Engineer: We have a nanobody against a bacterial DUF2325 domain-containing protein, with both chains numbered sequentially.

Target: MSVAILGGMDRLKSYYVKQGRDLGFSNVKVFSRKFPDMVKRLKSYGGIVICTKNVAHTMVEGTVRMAQVNGIPIARTHSNSVSAMKECMKKMSN

Starting nanobody: QVQLVESGGGSVQAGGSLRLSCAASGQTSNIYTMGWFRQAPGKEREGVAALTVSDGSTYYADSVKGRFTVSLDNAKNTVYLQMNSLKPEDTALYYCAALERRRTDTGIIIERFYWGQGTQVTVSA

In silico complex, binder last:
């Protein structure tokens, strides 16, 4: 199962990825900056973690709408911490 | 895991009525919303009607207000869509959908989305 992480801190990116791989995710990708067609790129992932602190409201809404249509689970948190991202990924895989 | 099974689709003349059913089974205790989407050929899937399990509040798309009614039998975990005054533009594949939502003590919200296989509704002029 692959997971995309929206938001978080750039300098913690490698720690987020390590936690996801330790939990058994085959691919962990952090999208800490917005990109054109980001929602379309997220469609290929098996789960999405959203750090609502760092992500524009309209991007959150678009991501949730896309995830619903495609049956992709969502975990949301207000925290940037590595432990919060780990908890999101862990709970999503359950 | 939640499984959704739809029934009740079919063909009807304009002005007619149909009632769709969707039974939820499996681990249903965290279902937050149940509802209906539809997709006509060449169009995007759109929300039609939804019901919030905890308080019974409902949502309807503008195109179906006053004609469609969503309801829930909590004991059977079954949502219904009563469709009256059907029009040809209501022709679509209708999907049951369920939103599972859990919130942790740490404030993390986990959402999962479940879909039925869809049931065809065809309305002829």
């Amino acid at each position: 199962m692959s997971v995309a992480i929206l938001g978080g801190m750039d300098r913690l990116k490698s720690y987020y990825v390590k936690q996801g791989r330790d939990l058994g995710f085959s691919n962990v990708k952090v999208f800490s900056r917005k990109f054109p067609d980001m929602v379309k790129r997220l469609k290929s992932y098996g789960g999405i973690v959203i750090c609502t602190k760092n992500v524009a409201h309209t991007m959150v809404e678009g991501t949730v709408r896309m995830a619903q249509v495609n049956g992709i689970p969502i975990a949301r948190t207000h925290s940037n911490s590595v432990s919060a991202m780990k908890e999101c990924m862990k709970k999503m895989s359950n | 895991q939640v499984q959704l099974v739809e029934s009740g689709g079919g063909s009807v003349q304009a002005g007619g009525s149909l009632r769709l059913s969707c039974a939820a089974s499996g681990q249903t205790s965290n279902i937050y919303t149940m509802g209906w989407f539809r997709q006509a050929p060449g169009k995007e899937r759109e929300g039609v009607a939804a019901l919030t399990v905890s308080d019974g509040s409902t949502y309807y798309a503008d195109s179906v207000k006053g004609r469609f009614t969503v309801s829930l039998d909590n004991a059977k975990n079954t949502v219904y869509l009563q469709m009256n005054s059907l029009k040809p533009e209501d022709t679509a594949l209708y999907y049951c959908a369920a939103l599972e939502r859990r919130r942790t003590d740490t404030g993390i919200i986990i959402e999962r989305f479940y879909w039925g296989q869809g049931t065809q509704v065809t309305v002829s002029a």

How does it sit?

Analyst: Every structure and binding outcome here comes from computation, not experiment. The binder's CDR3 pairs with a target strand, backbone to backbone: Ile109 with the target's Arg76, and Glu111 with its Ile74. Glu111 also forms a salt bridge to Arg76, which lies near the binder's like-charged Arg101.

On one side, the binder's Thr104, Thr106, Ile108 and Ile110 meet the target helix carrying Glu87, Cys88 and Lys91. On the other, its Phe113 and framework Trp115 settle around the target's Gln68. The binder's Arg112 hydrogen-bonds to the target backbone at Met92 and Asn94.

Engineer: What does I108F do?

Analyst: Predicted affinity decreases sharply. The binder's Ile108 fits against the target's Glu87 and Cys88, whereas the phenylalanine design has no reliable pose. A rigid ring may be too bulky for that spot.

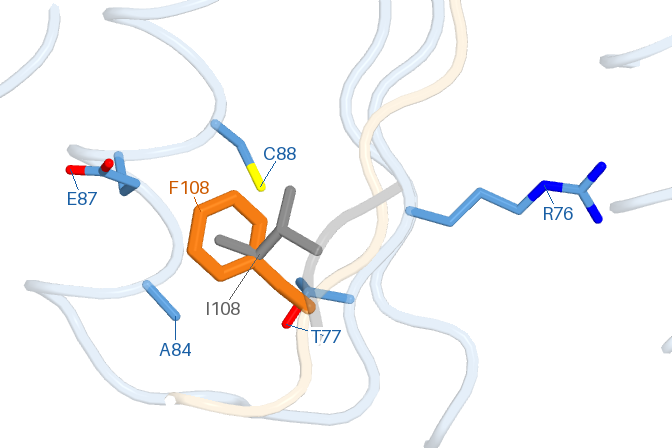
I108F near the target's Ala84, Glu87 and Cys88, with the old side chain gray, the new one orange and target residues blue. Each close-up shows one of several predicted models, with close polar atoms joined by dashes; the text counts only contacts that most of the models share.

Engineer: And I109Y, next door?

Analyst: That also brings a large decrease in predicted affinity. Tyr109 keeps the backbone bond to the target's Arg76 and adds packing against it, but the binder's Arg112 loses its bond to Met92, and Phe113 leaves Ile74. The ring may unsettle the rest of the loop.

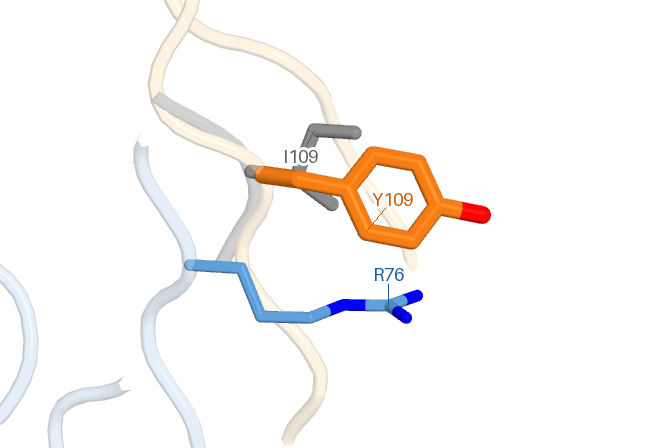
I109Y with the target's Arg76.

Engineer: How does R112L compare?

Analyst: Predicted affinity is essentially unchanged, so the starting design remains the current lead. Leucine trades arginine's hydrogen bonds for packing on the target's Met92. The binder's framework Phe37 gains the target's Val69, Asn70 and Gly71, while Thr104 and Phe113 give up some packing. Arginine's bonds appear replaceable.

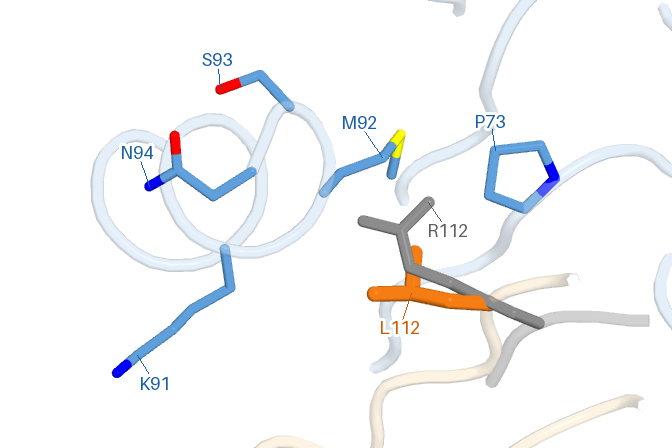
R112L near the target's Pro73, Met92 and Asn94.

Engineer: Suppose R112L comes with G107T and I110Y.

Analyst: Then predicted affinity decreases. The binder's Thr107 reaches the target's His78, and Tyr110 covers Ala75 and Lys91 as isoleucine does. However, the pose moves, Leu112 has no lasting contact, and Thr106 loses its hydrogen bond to the target's Glu87. Since R112L alone is neutral, suspicion falls on the other changes or the combination.

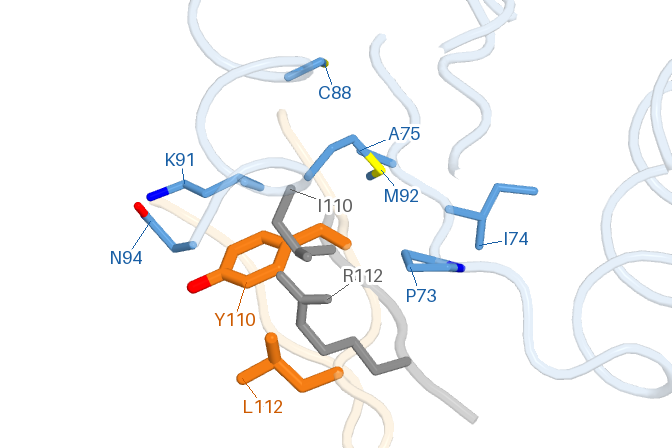
I110Y and R112L near the target's Ala75, Lys91 and Met92.

Engineer: What about I108H with E111Y?

Analyst: The pair decreases predicted affinity steeply. The binder's His108 hydrogen-bonds to the target's Thr77 and Glu87, and Tyr111 keeps the strand pairing, but the salt bridge to Arg76 gives way to a neutral hydrogen bond and packing. Losing the charge or putting a ring at 108 could each outweigh the added contacts.

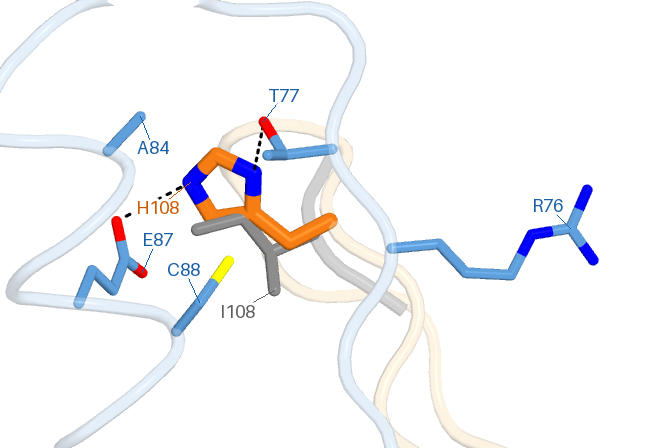
I108H near the target's Thr77, Ala84, Glu87 and Cys88.

Engineer: What happens with I109V and I110V?

Analyst: There is a large decrease in predicted affinity. The binder's Val109 still bonds to the backbone of the target's Arg76, while Val110 keeps Lys91 but no longer reaches Ala75. Trimming both neighbors may loosen the fit, though neither is singled out.

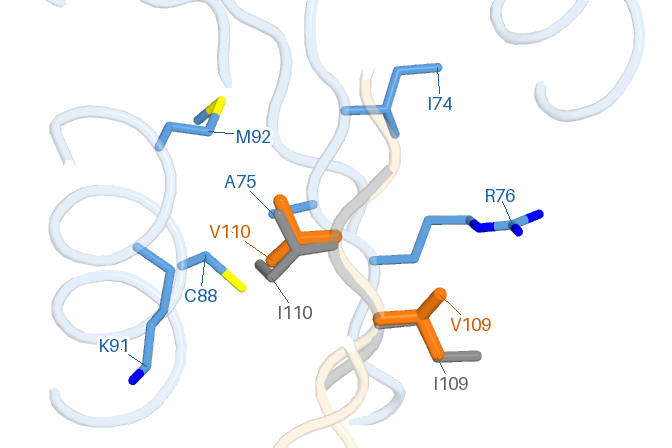
I109V and I110V near the target's Ala75, Arg76 and Lys91.

Engineer: And I108Y, I109Y and F113T together?

Analyst: Predicted affinity decreases heavily, and no dependable pose emerges. This replaces binder residues that meet the target's Cys88, Arg76 and Gln68 all at once. I109Y and a ring at 108 are each costly alone, so we learn little about threonine at 113.

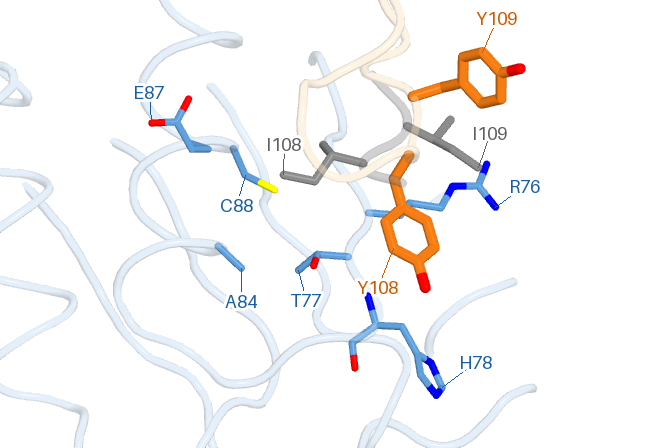
I108Y and I109Y near the target's Arg76, Glu87 and Cys88.

Engineer: How does I109N fare alone?

Analyst: It decreases predicted affinity by a wide margin, leaving the binder's placement uncertain. Ile109 bonds to the target's Arg76 through its backbone, but the side chain can still matter. Branched isoleucine favors an extended strand, and asparagine probably supports that shape less well.

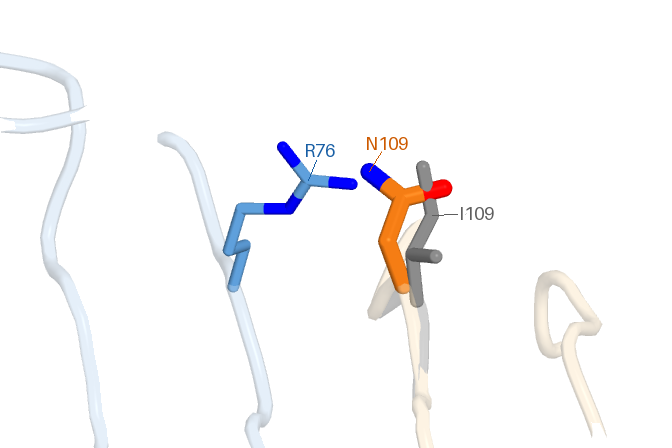
I109N with the target's Arg76.

Engineer: What does R112Y give?

Analyst: Predicted affinity increases, and this becomes the current lead. Tyrosine only grazes the target's Pro73, Met92 and Asn94, in place of arginine's hydrogen bonds. The binder's Phe37 picks up the target's Val69 to Gly71, but that also happens with the neutral R112L, so the contacts don't explain the gain.

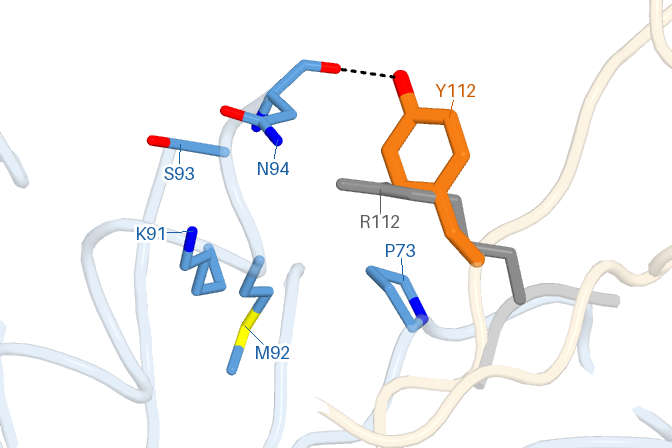
R112Y near the target's Pro73, Met92 and Asn94.

Engineer: On that background, what about T106V and G107D?

Analyst: Together they decrease predicted affinity greatly. The binder's Asp107 makes backbone bonds with the target's Thr77 and His78, but Val106 lacks threonine's hydroxyl and loses hold of Glu87. The binder's Arg102 also approaches the target's positive Lys91. The missing bond, that repulsion or the loss of glycine's flexibility could all contribute.

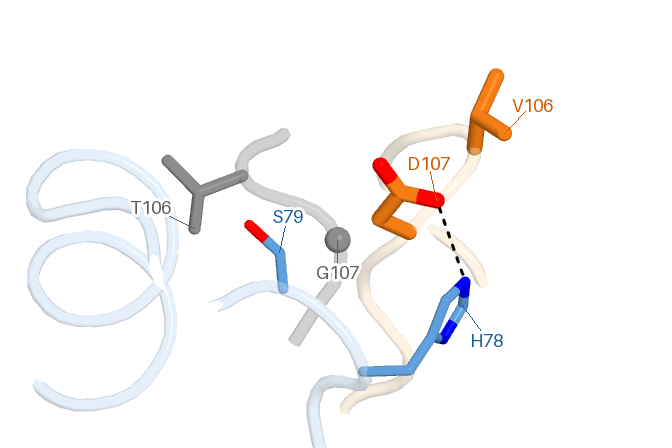
T106V and G107D near the target's His78 and Ser79, with the old binder overlaid on the new pose.

Engineer: And Y112N with F113D?

Analyst: A large decrease in predicted affinity follows. The binder's Phe113 rests on the target's Gln68, Gly71 and Ile72 in the current lead, but neither new residue keeps a consistent contact. The binder repositions, and Phe37 comes away too. Small polar side chains probably cannot replace the surface those rings provide.

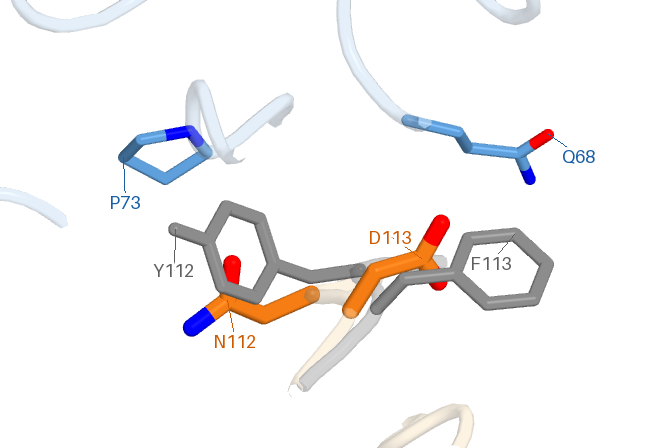
Y112N and F113D near the target's Gln68 and Pro73, with the old binder overlaid on the new pose.

Engineer: What comes of T33R, I110V and F113W?

Analyst: This design increases predicted affinity and takes over as the current lead, with all three changes. The binder's Trp113 keeps phenylalanine's contacts, extends to the target's Pro73 and hydrogen-bonds to the backbone of Ile72. Arg33, in CDR1, brushes the target's Gln68, while Val110 gives up Ala75. Tryptophan's broader ring and NH donor offer a plausible explanation, but no design isolates it.

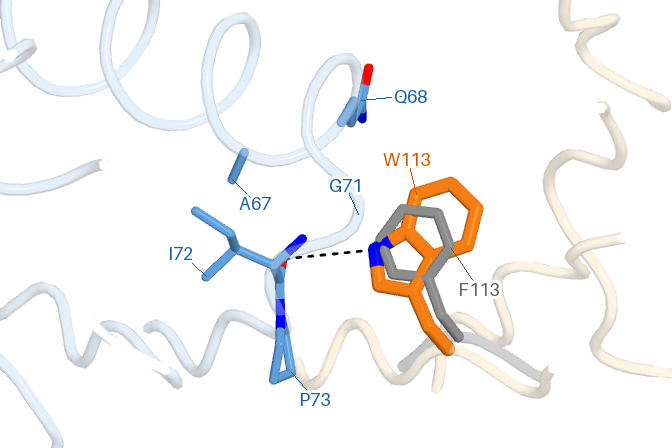
F113W near the target's Gln68, Gly71, Ile72 and Pro73.

Engineer: How about R101K, I108Y and I109S?

Analyst: Predicted affinity decreases drastically, with no trustworthy pose. Lysine retains the binder's positive charge at 101, so it is unlikely to relieve any repulsion from the target's Arg76. The ring at 108 and small polar residue at 109 resemble earlier costly changes and seem likelier causes.

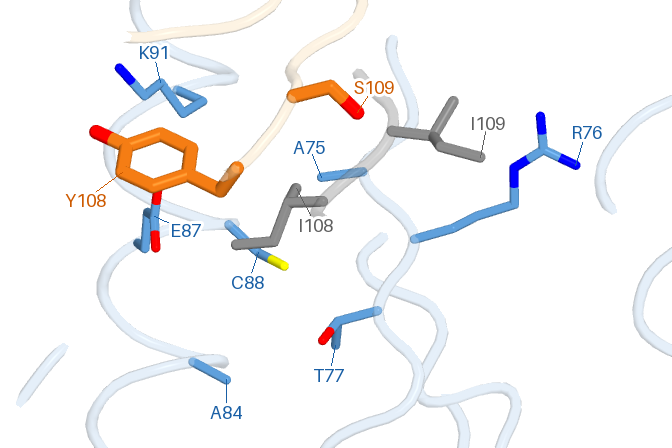
I108Y and I109S near the target's Arg76, Glu87 and Cys88, with the variant overlaid on the earlier design's pose.

Engineer: What if we take V110L, Y112R and W113F?

Analyst: That set decreases predicted affinity strongly. The binder's Leu110 reaches the target's Ala75, but the pose changes. Arg112 now bonds to the backbone of the target's Gly71, Phe113 holds only Gln68, and Phe37 loses its packing. Undoing both aromatic changes is a plausible cause.

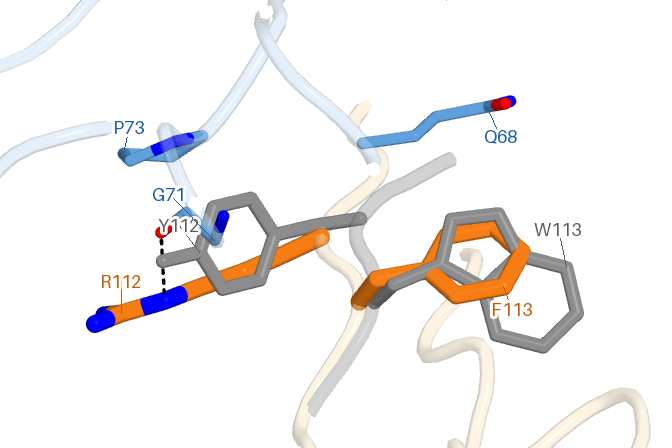
Y112R and W113F near the target's Gln68, Gly71 and Pro73, with the old binder overlaid on the new pose.

Engineer: And V110I with E111D?

Analyst: Predicted affinity increases, making this the current lead. The binder's Ile110 regains the target's Ala75 alongside Lys91. Asp111 preserves the Ile74 backbone bond and the Arg76 salt bridge, though glutamate's hydrogen bond to Gln68 goes. Fuller packing or a shorter, less mobile acid might help, but their effects can't be separated.

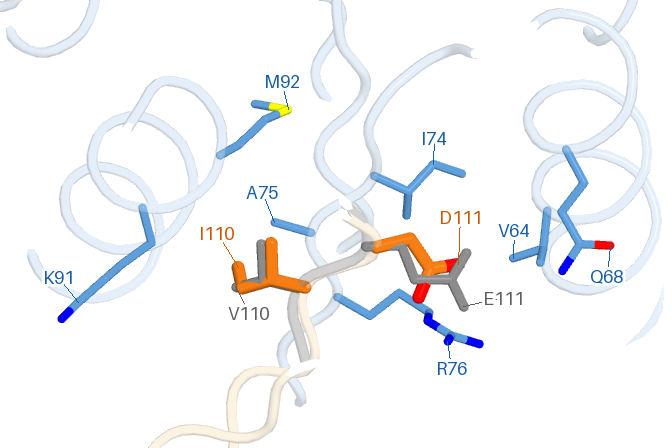
V110I and E111D near the target's Ile74, Ala75, Arg76 and Lys91.

Engineer: What does I110L do?

Analyst: Predicted affinity holds about level, so the current lead keeps isoleucine. The binder's Leu110 covers the target's Ala75 and Lys91 and adds Met92, with no clear benefit. This site seems to accept either shape, which also suggests leucine isn't behind the earlier loss with V110L, Y112R and W113F.

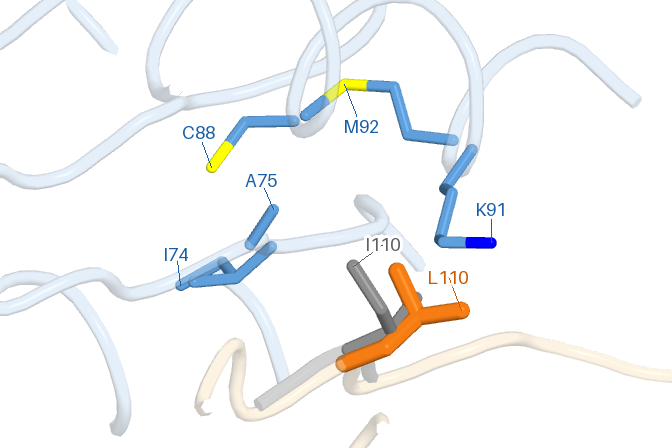
I110L near the target's Ala75, Lys91 and Met92.

Engineer: Which design is best overall?

Analyst: The one carrying T33R, E111D, R112Y and F113W, with position 110 back at isoleucine. Its predicted affinity is far above the start's, and its modelled interface is confident.

Final nanobody: QVQLVESGGGSVQAGGSLRLSCAASGQTSNIYRMGWFRQAPGKEREGVAALTVSDGSTYYADSVKGRFTVSLDNAKNTVYLQMNSLKPEDTALYYCAALERRRTDTGIIIDYWYWGQGTQVTVSA

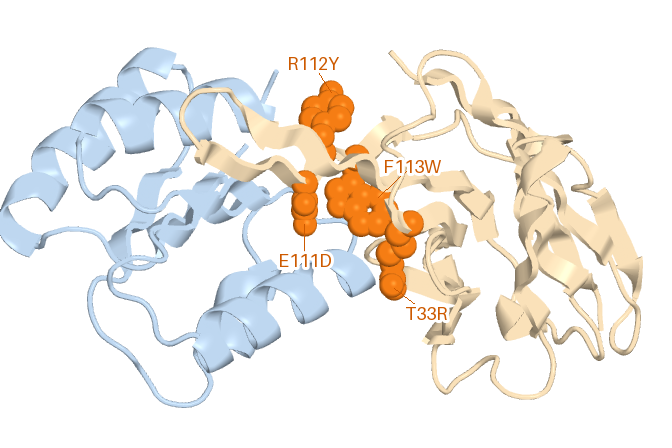
The final complex, with the target pale blue, the binder pale orange and side chains differing from the start as orange spheres.

Engineer: So what does this target want from a binder?

Analyst: The predictions favor a CDR3 paired along the target's Ile74 to Arg76. On the binder, that means isoleucine at 108 against the target's Glu87 and Cys88, isoleucine at 109, and isoleucine or leucine at 110 over Ala75 and Lys91. The best design also keeps Thr106's hydroxyl for the target's Glu87 and an acid at 111 for Arg76.

Beyond the strand, they favor tyrosine at binder position 112 and, with less direct evidence, tryptophan at 113 across the target's Gln68 and Gly71 to Pro73. The binder's Arg33, Phe37, Tyr59, Leu99 and Trp115 surround that patch, though their individual worth is unknown.

They disfavor rings at 108, tyrosine or small polar residues at 109, shortening 109 and 110 together, and small polar residues at both 112 and 113. Extra contacts are a poor guide on their own, since several designs gain them while predicted affinity decreases.